Reshaping a minibinder for a Eubacteriales nucleotidyltransferase substrate binding protein

The starting design is a 64-residue minibinder that lays two helices against a helical face of its target, a nucleotidyltransferase substrate binding protein from Eubacteriales. All structures and binding changes here come from computer prediction, not from laboratory measurement.

Target sequence: MLQKIEHYISALAQLEQAVAIYQKSQQDALYRDGLIQRFEFTVELAWKSIKEYLEDQGSTTPIATPRAVLKEAFAAGVIQDAEEWNKIITARNITSHVYDEKTAEDVAAQICNDFLPLLKALGKFYCD

Starting binder sequence: GEEEARQRQIARLRRVVEKFQRMRERARRRIEAGDEPQLEANQEKFAFASANIAGVKARIRQLQ

Modelled complex:
Amino acid sequence: MLQKIEHYISALAQLEQAVAIYQKSQQDALYRDGLIQRFEFTVELAWKSIKEYLEDQGSTTPIATPRAVLKEAFAAGVIQDAEEWNKIITARNITSHVYDEKTAEDVAAQICNDFLPLLKALGKFYCD
Amino acid sequence: GEEEARQRQIARLRRVVEKFQRMRERARRRIEAGDEPQLEANQEKFAFASANIAGVKARIRQLQ
Repeated sequence: MLQKIEHYISALAQLEQAVAIYQKSQQDALYRDGLIQRFEFTVELAWKSIKEYLEDQGSTTPIATPRAVLKEAFAAGVIQDAEEWNKIITARNITSHVYDEKTAEDVAAQICNDFLPLLKALGKFYCD
Repeated sequence: GEEEARQRQIARLRRVVEKFQRMRERARRRIEAGDEPQLEANQEKFAFASANIAGVKARIRQLQ
């Protein structure tokens, strides 16, 4: 298994655990903030592991931004919904700056409800 | 540029480490004080904070 893929799978497991703890805690703010940090790391590894995978498959794309990697991933069938993945990138960019409590609550809800299924689908793709 | 953005991210991540270090220390003190009704919750907080600290520190090392 490629190194970035192994790191992604490990990061995803940590994110899944954080979502479960956060939801059980009735959305405790410290668990929420920790969840967001794990999300940032998981998304970084998502596009880096996809880049590694595509290069291993023979891709010669010379420069990869996260969105460019996701566009090629969609074309190659690695991911199924490029627009939803673009929302993941947008949310990660928001969390890499200082943000208020309302923004943190909104992003945490998106992670739990909208993004985690897509991140899990990528993990499943690597293991199938 | 990119160096300034990298340094800002390192500084932000260090503040995140400090936040979870405080969470971990508070949980540790409550465990040591024998807060029996909250023992499982404090053990969970300690473990969660420890994992986040380790992960964020690793990210800082990658940026340095």

On the binder's first helix, Arg12 and Lys19 form salt bridges with target Glu40 and Asp33, while Val16, Phe20 and Met23 rest along the target's stretch from Leu30 to Gln37. On the second helix, Lys45 meets target Tyr31, Phe48 and Asn52 lie over target Gly34 and Arg38, and Arg59 reaches target Gln37, Glu40 and Phe41. Each mutant is made from, and compared with, the best design so far, called the parent sequence.

Problem: Is the interaction with the target likely to be reinforced by swapping Lys45 to Arg?

Solution: Yes, it is predicted to be reinforced. Lysine makes a backbone hydrogen bond with target Tyr31, whereas arginine lies against that residue, and binder Glu44 gains contact with target Ile21. Arginine's flat guanidinium group may suit the aromatic ring. This mutant becomes the parent sequence.

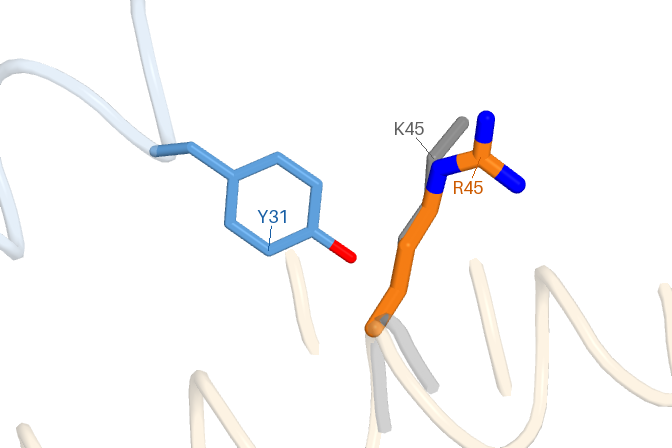
Lys45 to Arg beside target Tyr31, with the old side chain gray, the new one orange and the target's residues blue. Throughout, dashed lines are the polar contacts of just the one model drawn; the text goes by what most predictions agree on, which may be fewer bonds.

Problem: If Phe48 to Glu and Arg59 to Glu were made, would binding suffer?

Solution: Yes, predicted binding suffers greatly, and the binder cannot be placed reliably. In the parent, Phe48 nestles among target Ala18, Ile21 and Tyr31, and Arg59 pairs with target Glu44. Burying a charge and setting acid against acid could each be costly. Neither swap is kept.

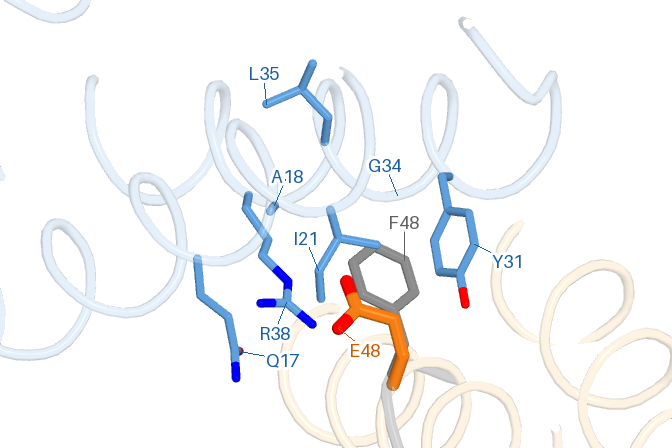
Phe48 to Glu, overlaid on the parent's pose, among target residues including Ala18, Ile21, Tyr31 and Arg38.

Problem: How is the thermodynamic favourability of binding affected by Ala51 to Asp?

Solution: It goes down in the prediction. Alanine only grazes target Arg38, and aspartate brushes target Gln17 and Arg38 without forming a salt bridge. Binder Phe48 also loses target Ile21. The carboxylate may give up some water without gaining a partner, and Ala51 stays.

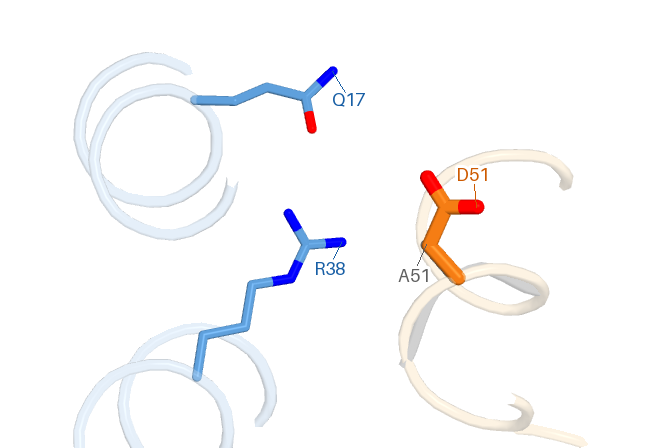
Ala51 to Asp near target Gln17 and Arg38.

Problem: Does the mutant with Phe20 to Tyr and Arg59 to Lys retain less affinity than the parent sequence?

Solution: Yes, it is expected to retain far less. Phe20 rests on target Asp33 and Gly34, whereas tyrosine leans on target Leu30 and hydrogen bonds to the target backbone at Leu30 and Gly34. Lys59 keeps the salt bridge to target Glu44, but binder Arg12 loses its hydrogen bond to the backbone of target Ser96. The new bonds apparently fail to repay what is disturbed, though either swap could be responsible. Both are dropped.

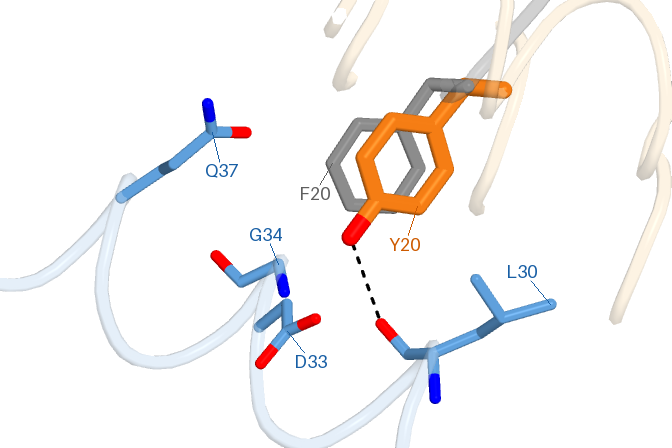
Phe20 to Tyr with target Leu30, Asp33, Gly34 and Gln37.

Problem: Are Met23 to Trp and Asn52 to Leu likely to reinforce the interaction?

Solution: Yes, the modelled interaction is stronger. Position 23 moves from target Leu30 and Tyr31 to target Ala29 and Leu30. Leu52 gives up asparagine's hydrogen bonds to target Gly34 and Arg38 and fits against both instead. Binder Phe20, Arg45 and Phe48 all close in on target Leu30, while binder Arg12, Lys19 and Glu44 shed contacts. Better nonpolar packing plausibly outweighs the losses, though neither swap can be credited alone. Both enter the parent sequence.

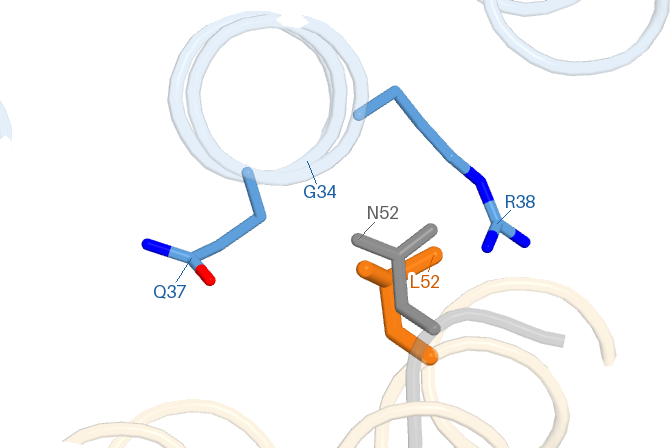
Asn52 to Leu with target Gly34, Gln37 and Arg38.

Problem: Would binding suffer if Gln9 to Met were made?

Solution: No, it is predicted to hold about steady. Glutamine only skims target Glu44, and methionine only skims target Arg92, so this position seems too peripheral to matter much. The parent keeps Gln9.

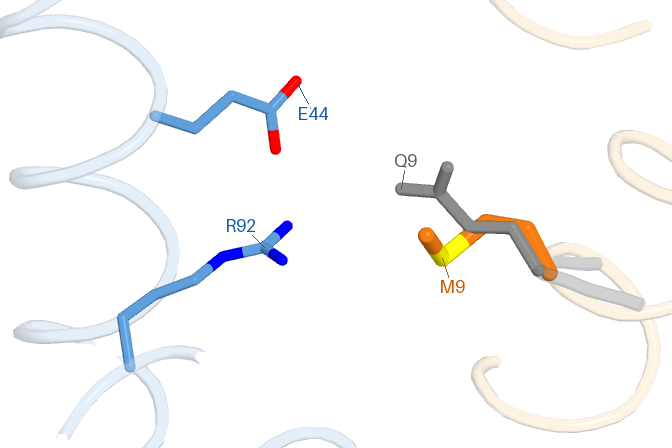
Gln9 to Met near target Glu44 and Arg92.

Problem: What do Phe48 to Leu and Arg59 to Gln do to the favourability of binding?

Solution: Computed favourability falls sharply. Leu48 keeps target Leu30 and Tyr31 but misses target Ile21 and Gly34. Gln59 stays on target Phe41 without the salt bridge to target Glu44, and binder Val56 takes over from Val16 against target Gln37. Both the reduced reach and the missing charge may contribute. The parent is unchanged.

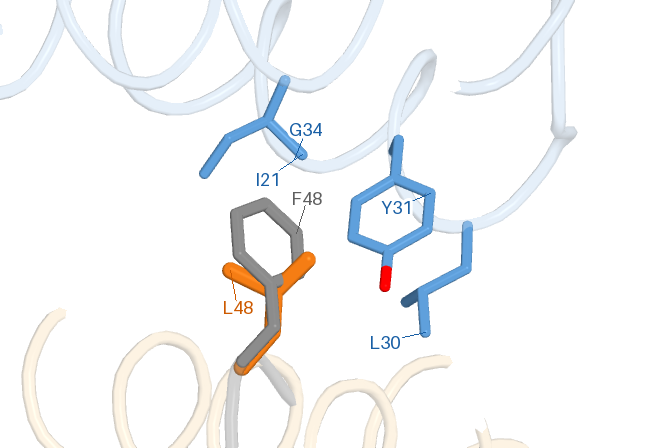
Phe48 to Leu with target Ile21, Leu30, Tyr31 and Gly34.

Problem: Does the mutant with Arg45 to Glu and Ala51 to Glu retain less affinity than the parent sequence?

Solution: Yes, its predicted affinity is much lower. In the parent, Arg45 pairs with target Asp28 and lies on target Leu30 and Tyr31. The mutant docks differently, with Glu45 near the like charge of target Glu83 and Glu51 against target Lys71. Repulsion from target Asp28 may help dislodge it. Neither swap is carried forward.

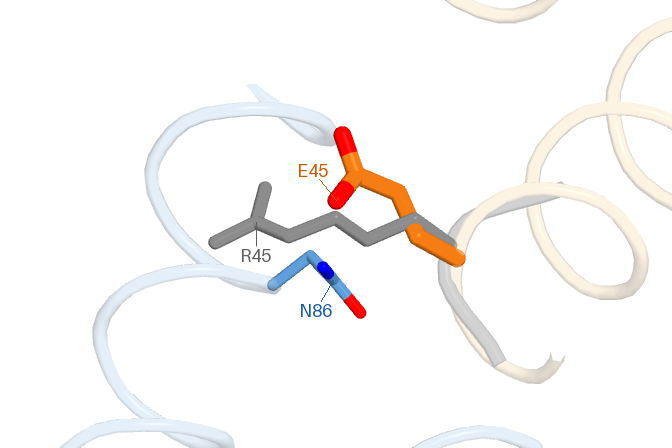
Arg45 to Glu near target Asn86, with the parent binder overlaid on the mutant's pose.

Problem: Is the interaction likely to be reinforced by Trp23 to Val and Leu52 to Gln?

Solution: No, it is predicted to be severely undermined. Valine touches target Leu30 but no longer target Ala29. Gln52 hydrogen bonds to target Gly34 and Arg38, as the original asparagine does, and binder Arg59 gains a salt bridge to target Glu40. These polar gains seem a poor trade for nonpolar bulk, and the parent stands.

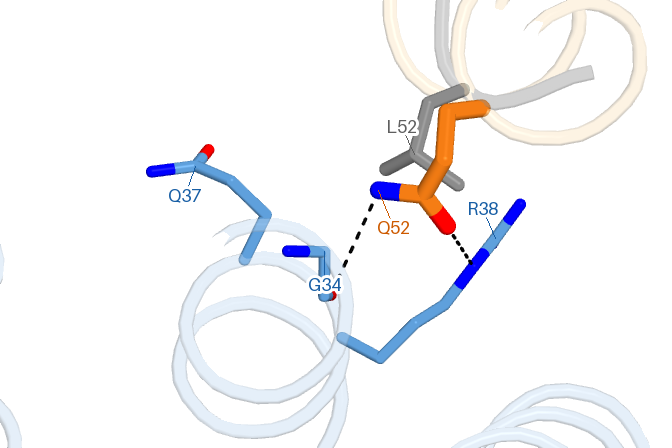
Leu52 to Gln with target Gly34, Gln37 and Arg38.

Problem: If Lys19 to Ile were made, would binding suffer?

Solution: Yes, modelled binding weakens. Lysine lightly touches target Asp33 and Tyr99, whereas isoleucine makes no lasting contact, and binder Val56 picks up target Gln37. These contacts explain little, although a lost attraction to the target's aspartate is possible. Lys19 is retained.

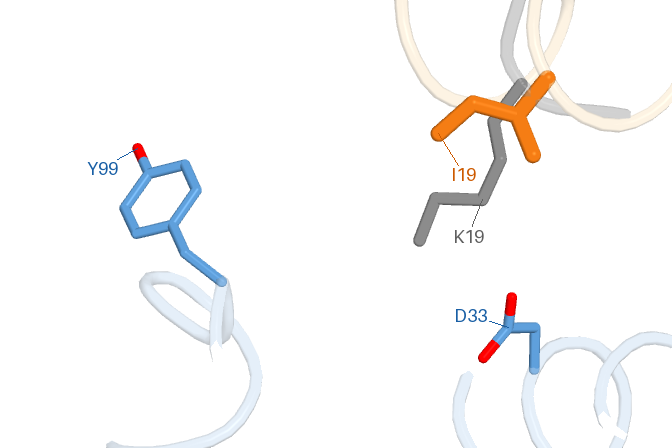
Lys19 to Ile near target Asp33 and Tyr99.

Problem: How does Phe20 to Arg affect the thermodynamic favourability of binding?

Solution: It drops steeply in the prediction, and no dependable binding arrangement emerges. The parent's ring covers target Leu30, Asp33, Gly34 and Gln37. Glycine leaves a shallow hollow on a helix, which probably suits a flat nonpolar ring much better than a charged side chain. Phe20 stays.

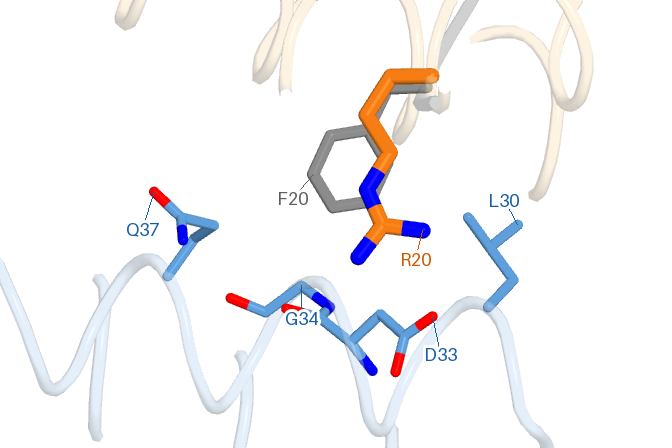
Phe20 to Arg, overlaid on the parent's pose, with target Leu30, Asp33, Gly34 and Gln37.

Problem: With Trp23 to Leu and Arg59 to Tyr, does the binder retain less affinity than the parent sequence?

Solution: Yes, far less is predicted. Leu23 holds target Leu30 but loses target Ala29, and Tyr59 lies on target Glu40 and Phe41 with no salt bridge to target Glu44. Binder Phe48 trades target Leu30 for Ala18, while binder Ala51 and Val56 gain contacts with target Arg38 and Phe41. These apparently cannot offset the missing indole ring, the missing charge, or both. The swaps are discarded.

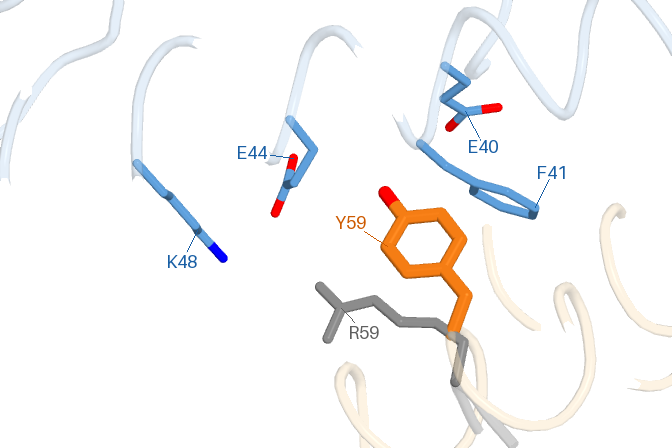
Arg59 to Tyr with target Glu40, Phe41, Glu44 and Lys48.

Problem: Are Phe20 to His and Arg45 to Trp likely to reinforce the interaction?

Solution: No, they are expected to weaken it greatly, and the binder's placement becomes uncertain. Histidine is smaller and more polar than the ring that covers target Gly34, and tryptophan cannot supply the salt bridge to target Asp28. Either change could account for the loss, and neither is kept.

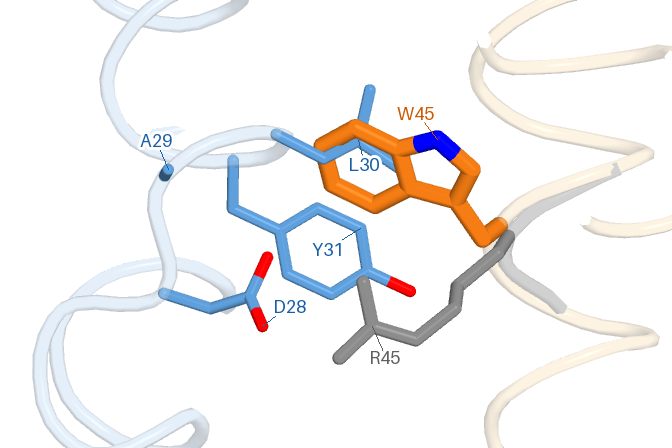
Arg45 to Trp, overlaid on the parent's pose, with target Asp28, Ala29, Leu30 and Tyr31.

Problem: Would binding suffer from Lys19 to Phe together with Leu52 to Ile?

Solution: Yes, computed binding suffers badly, leaving no trustworthy complex to inspect. Phenylalanine removes the positive charge near target Asp33. Isoleucine branches closer to the backbone than leucine and may fit poorly against target Gly34 and Arg38. The effects cannot be separated, and the parent remains.

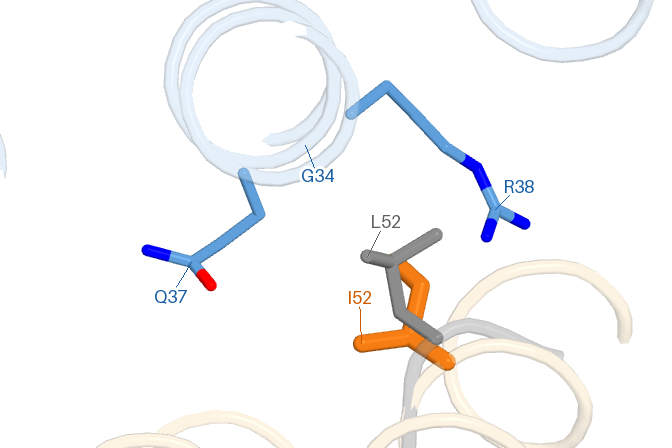
Leu52 to Ile, overlaid on the parent's pose, with target Gly34, Gln37 and Arg38.

Problem: How is the favourability of binding affected by Phe48 to Val and Arg59 to Tyr?

Solution: It is predicted to go down a long way. Valine keeps target Tyr31 but loses target Ile21, Leu30 and Gly34. Tyr59 touches target Phe41 without pairing with target Glu44, and binder Val56 settles against target Gln37 and Phe41. Again, a smaller side chain at binder position 48 and a neutral one at 59 are both plausible causes. Both swaps are left behind.

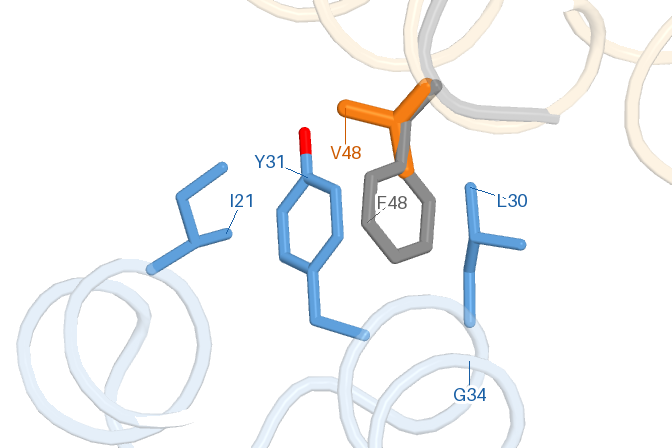
Phe48 to Val with target Ile21, Leu30, Tyr31 and Gly34.

Problem: Does the Arg12 to Tyr mutant retain less affinity than the parent sequence?

Solution: No, its expected affinity is about the same. Arginine forms a salt bridge with target Glu40 and touches target Ser96. Tyrosine instead hydrogen bonds to the target's Gln37, Glu40 and Thr95 backbone, and rests against target Glu40, Ser96 and His97. The new contacts seem roughly to balance the lost ion pair. Arg12 stays.

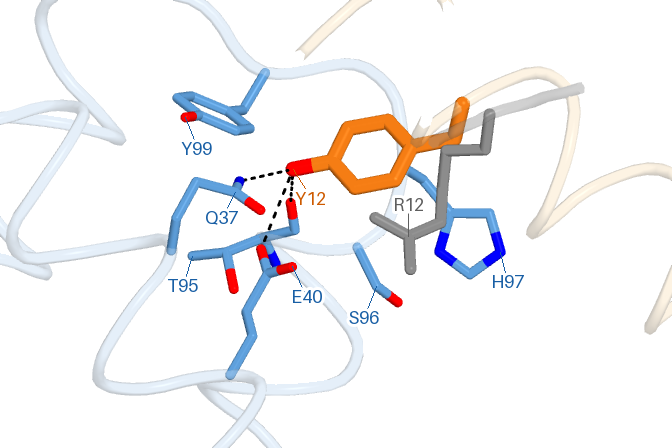
Arg12 to Tyr with target Gln37, Glu40, Thr95, Ser96 and His97.

Problem: Is the interaction likely to be reinforced by Gly55 to Glu and Val56 to Thr?

Solution: Yes, the prediction is a stronger interaction. Gly55 has no lasting target contact, whereas glutamate forms a salt bridge with target Arg38. Thr56 loses valine's faint touch on target Gln37, and binder Phe48 gains target Ala18. The ion pair is a plausible cause, and replacing glycine may steady the helix, but neither swap is tested alone. Both are kept.

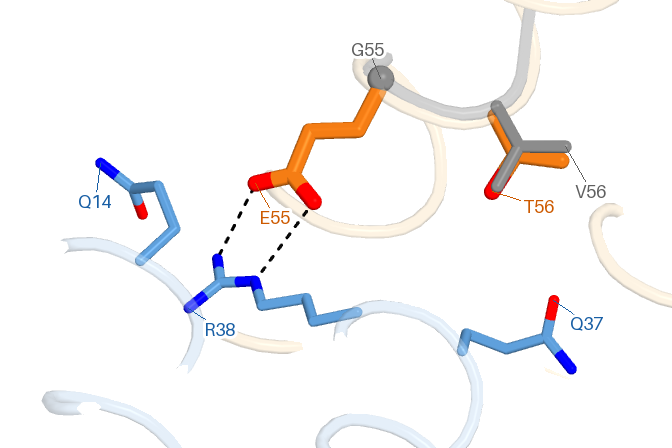
Gly55 to Glu and Val56 to Thr with target Gln14, Gln37 and Arg38.

This last mutant is the best design overall, with a confidently modelled interface and far better predicted binding than the start. It carries Met23 to Trp, Lys45 to Arg, Asn52 to Leu, Gly55 to Glu and Val56 to Thr.

Final binder sequence: GEEEARQRQIARLRRVVEKFQRWRERARRRIEAGDEPQLEANQERFAFASALIAETKARIRQLQ

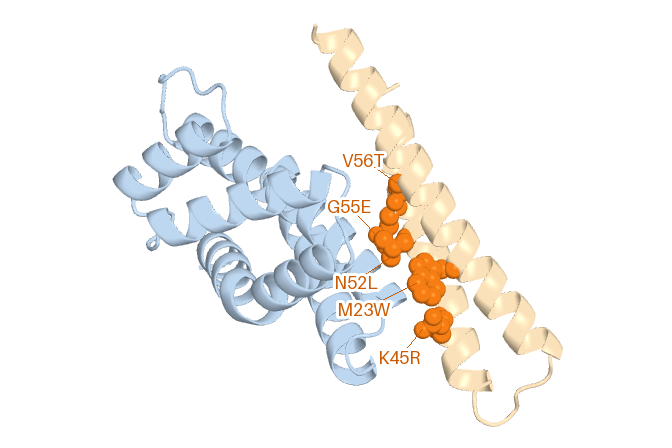
The whole final complex, with the target pale blue, the binder pale orange and the side chains that differ from the start as orange spheres.

The predictions favor a binder that covers the target's Leu30, Tyr31 and Gly34 patch with large nonpolar side chains: phenylalanine at binder positions 20 and 48, tryptophan at 23 and leucine at 52. Of these, only Phe20 is tested by a lone swap, so the other preferences are inferred from pairs.

Around that core, they favor complementary charges. Binder Lys19 meets target Asp33, binder Arg45 meets target Asp28 while lying on target Tyr31, binder Glu55 meets target Arg38, and binder Arg59 meets target Glu40 and Glu44. Every mutant lacking Arg59 fares far worse, though each also carries another swap. There is more freedom at binder positions 9 and 12, which accept methionine and tyrosine respectively.

The predictions argue against shrinking or charging the binder's core residues, removing its positive charges at 19, 45 and 59, and putting an acid at its position 51. They also caution against trading nonpolar coverage of target Gly34 for hydrogen bonds.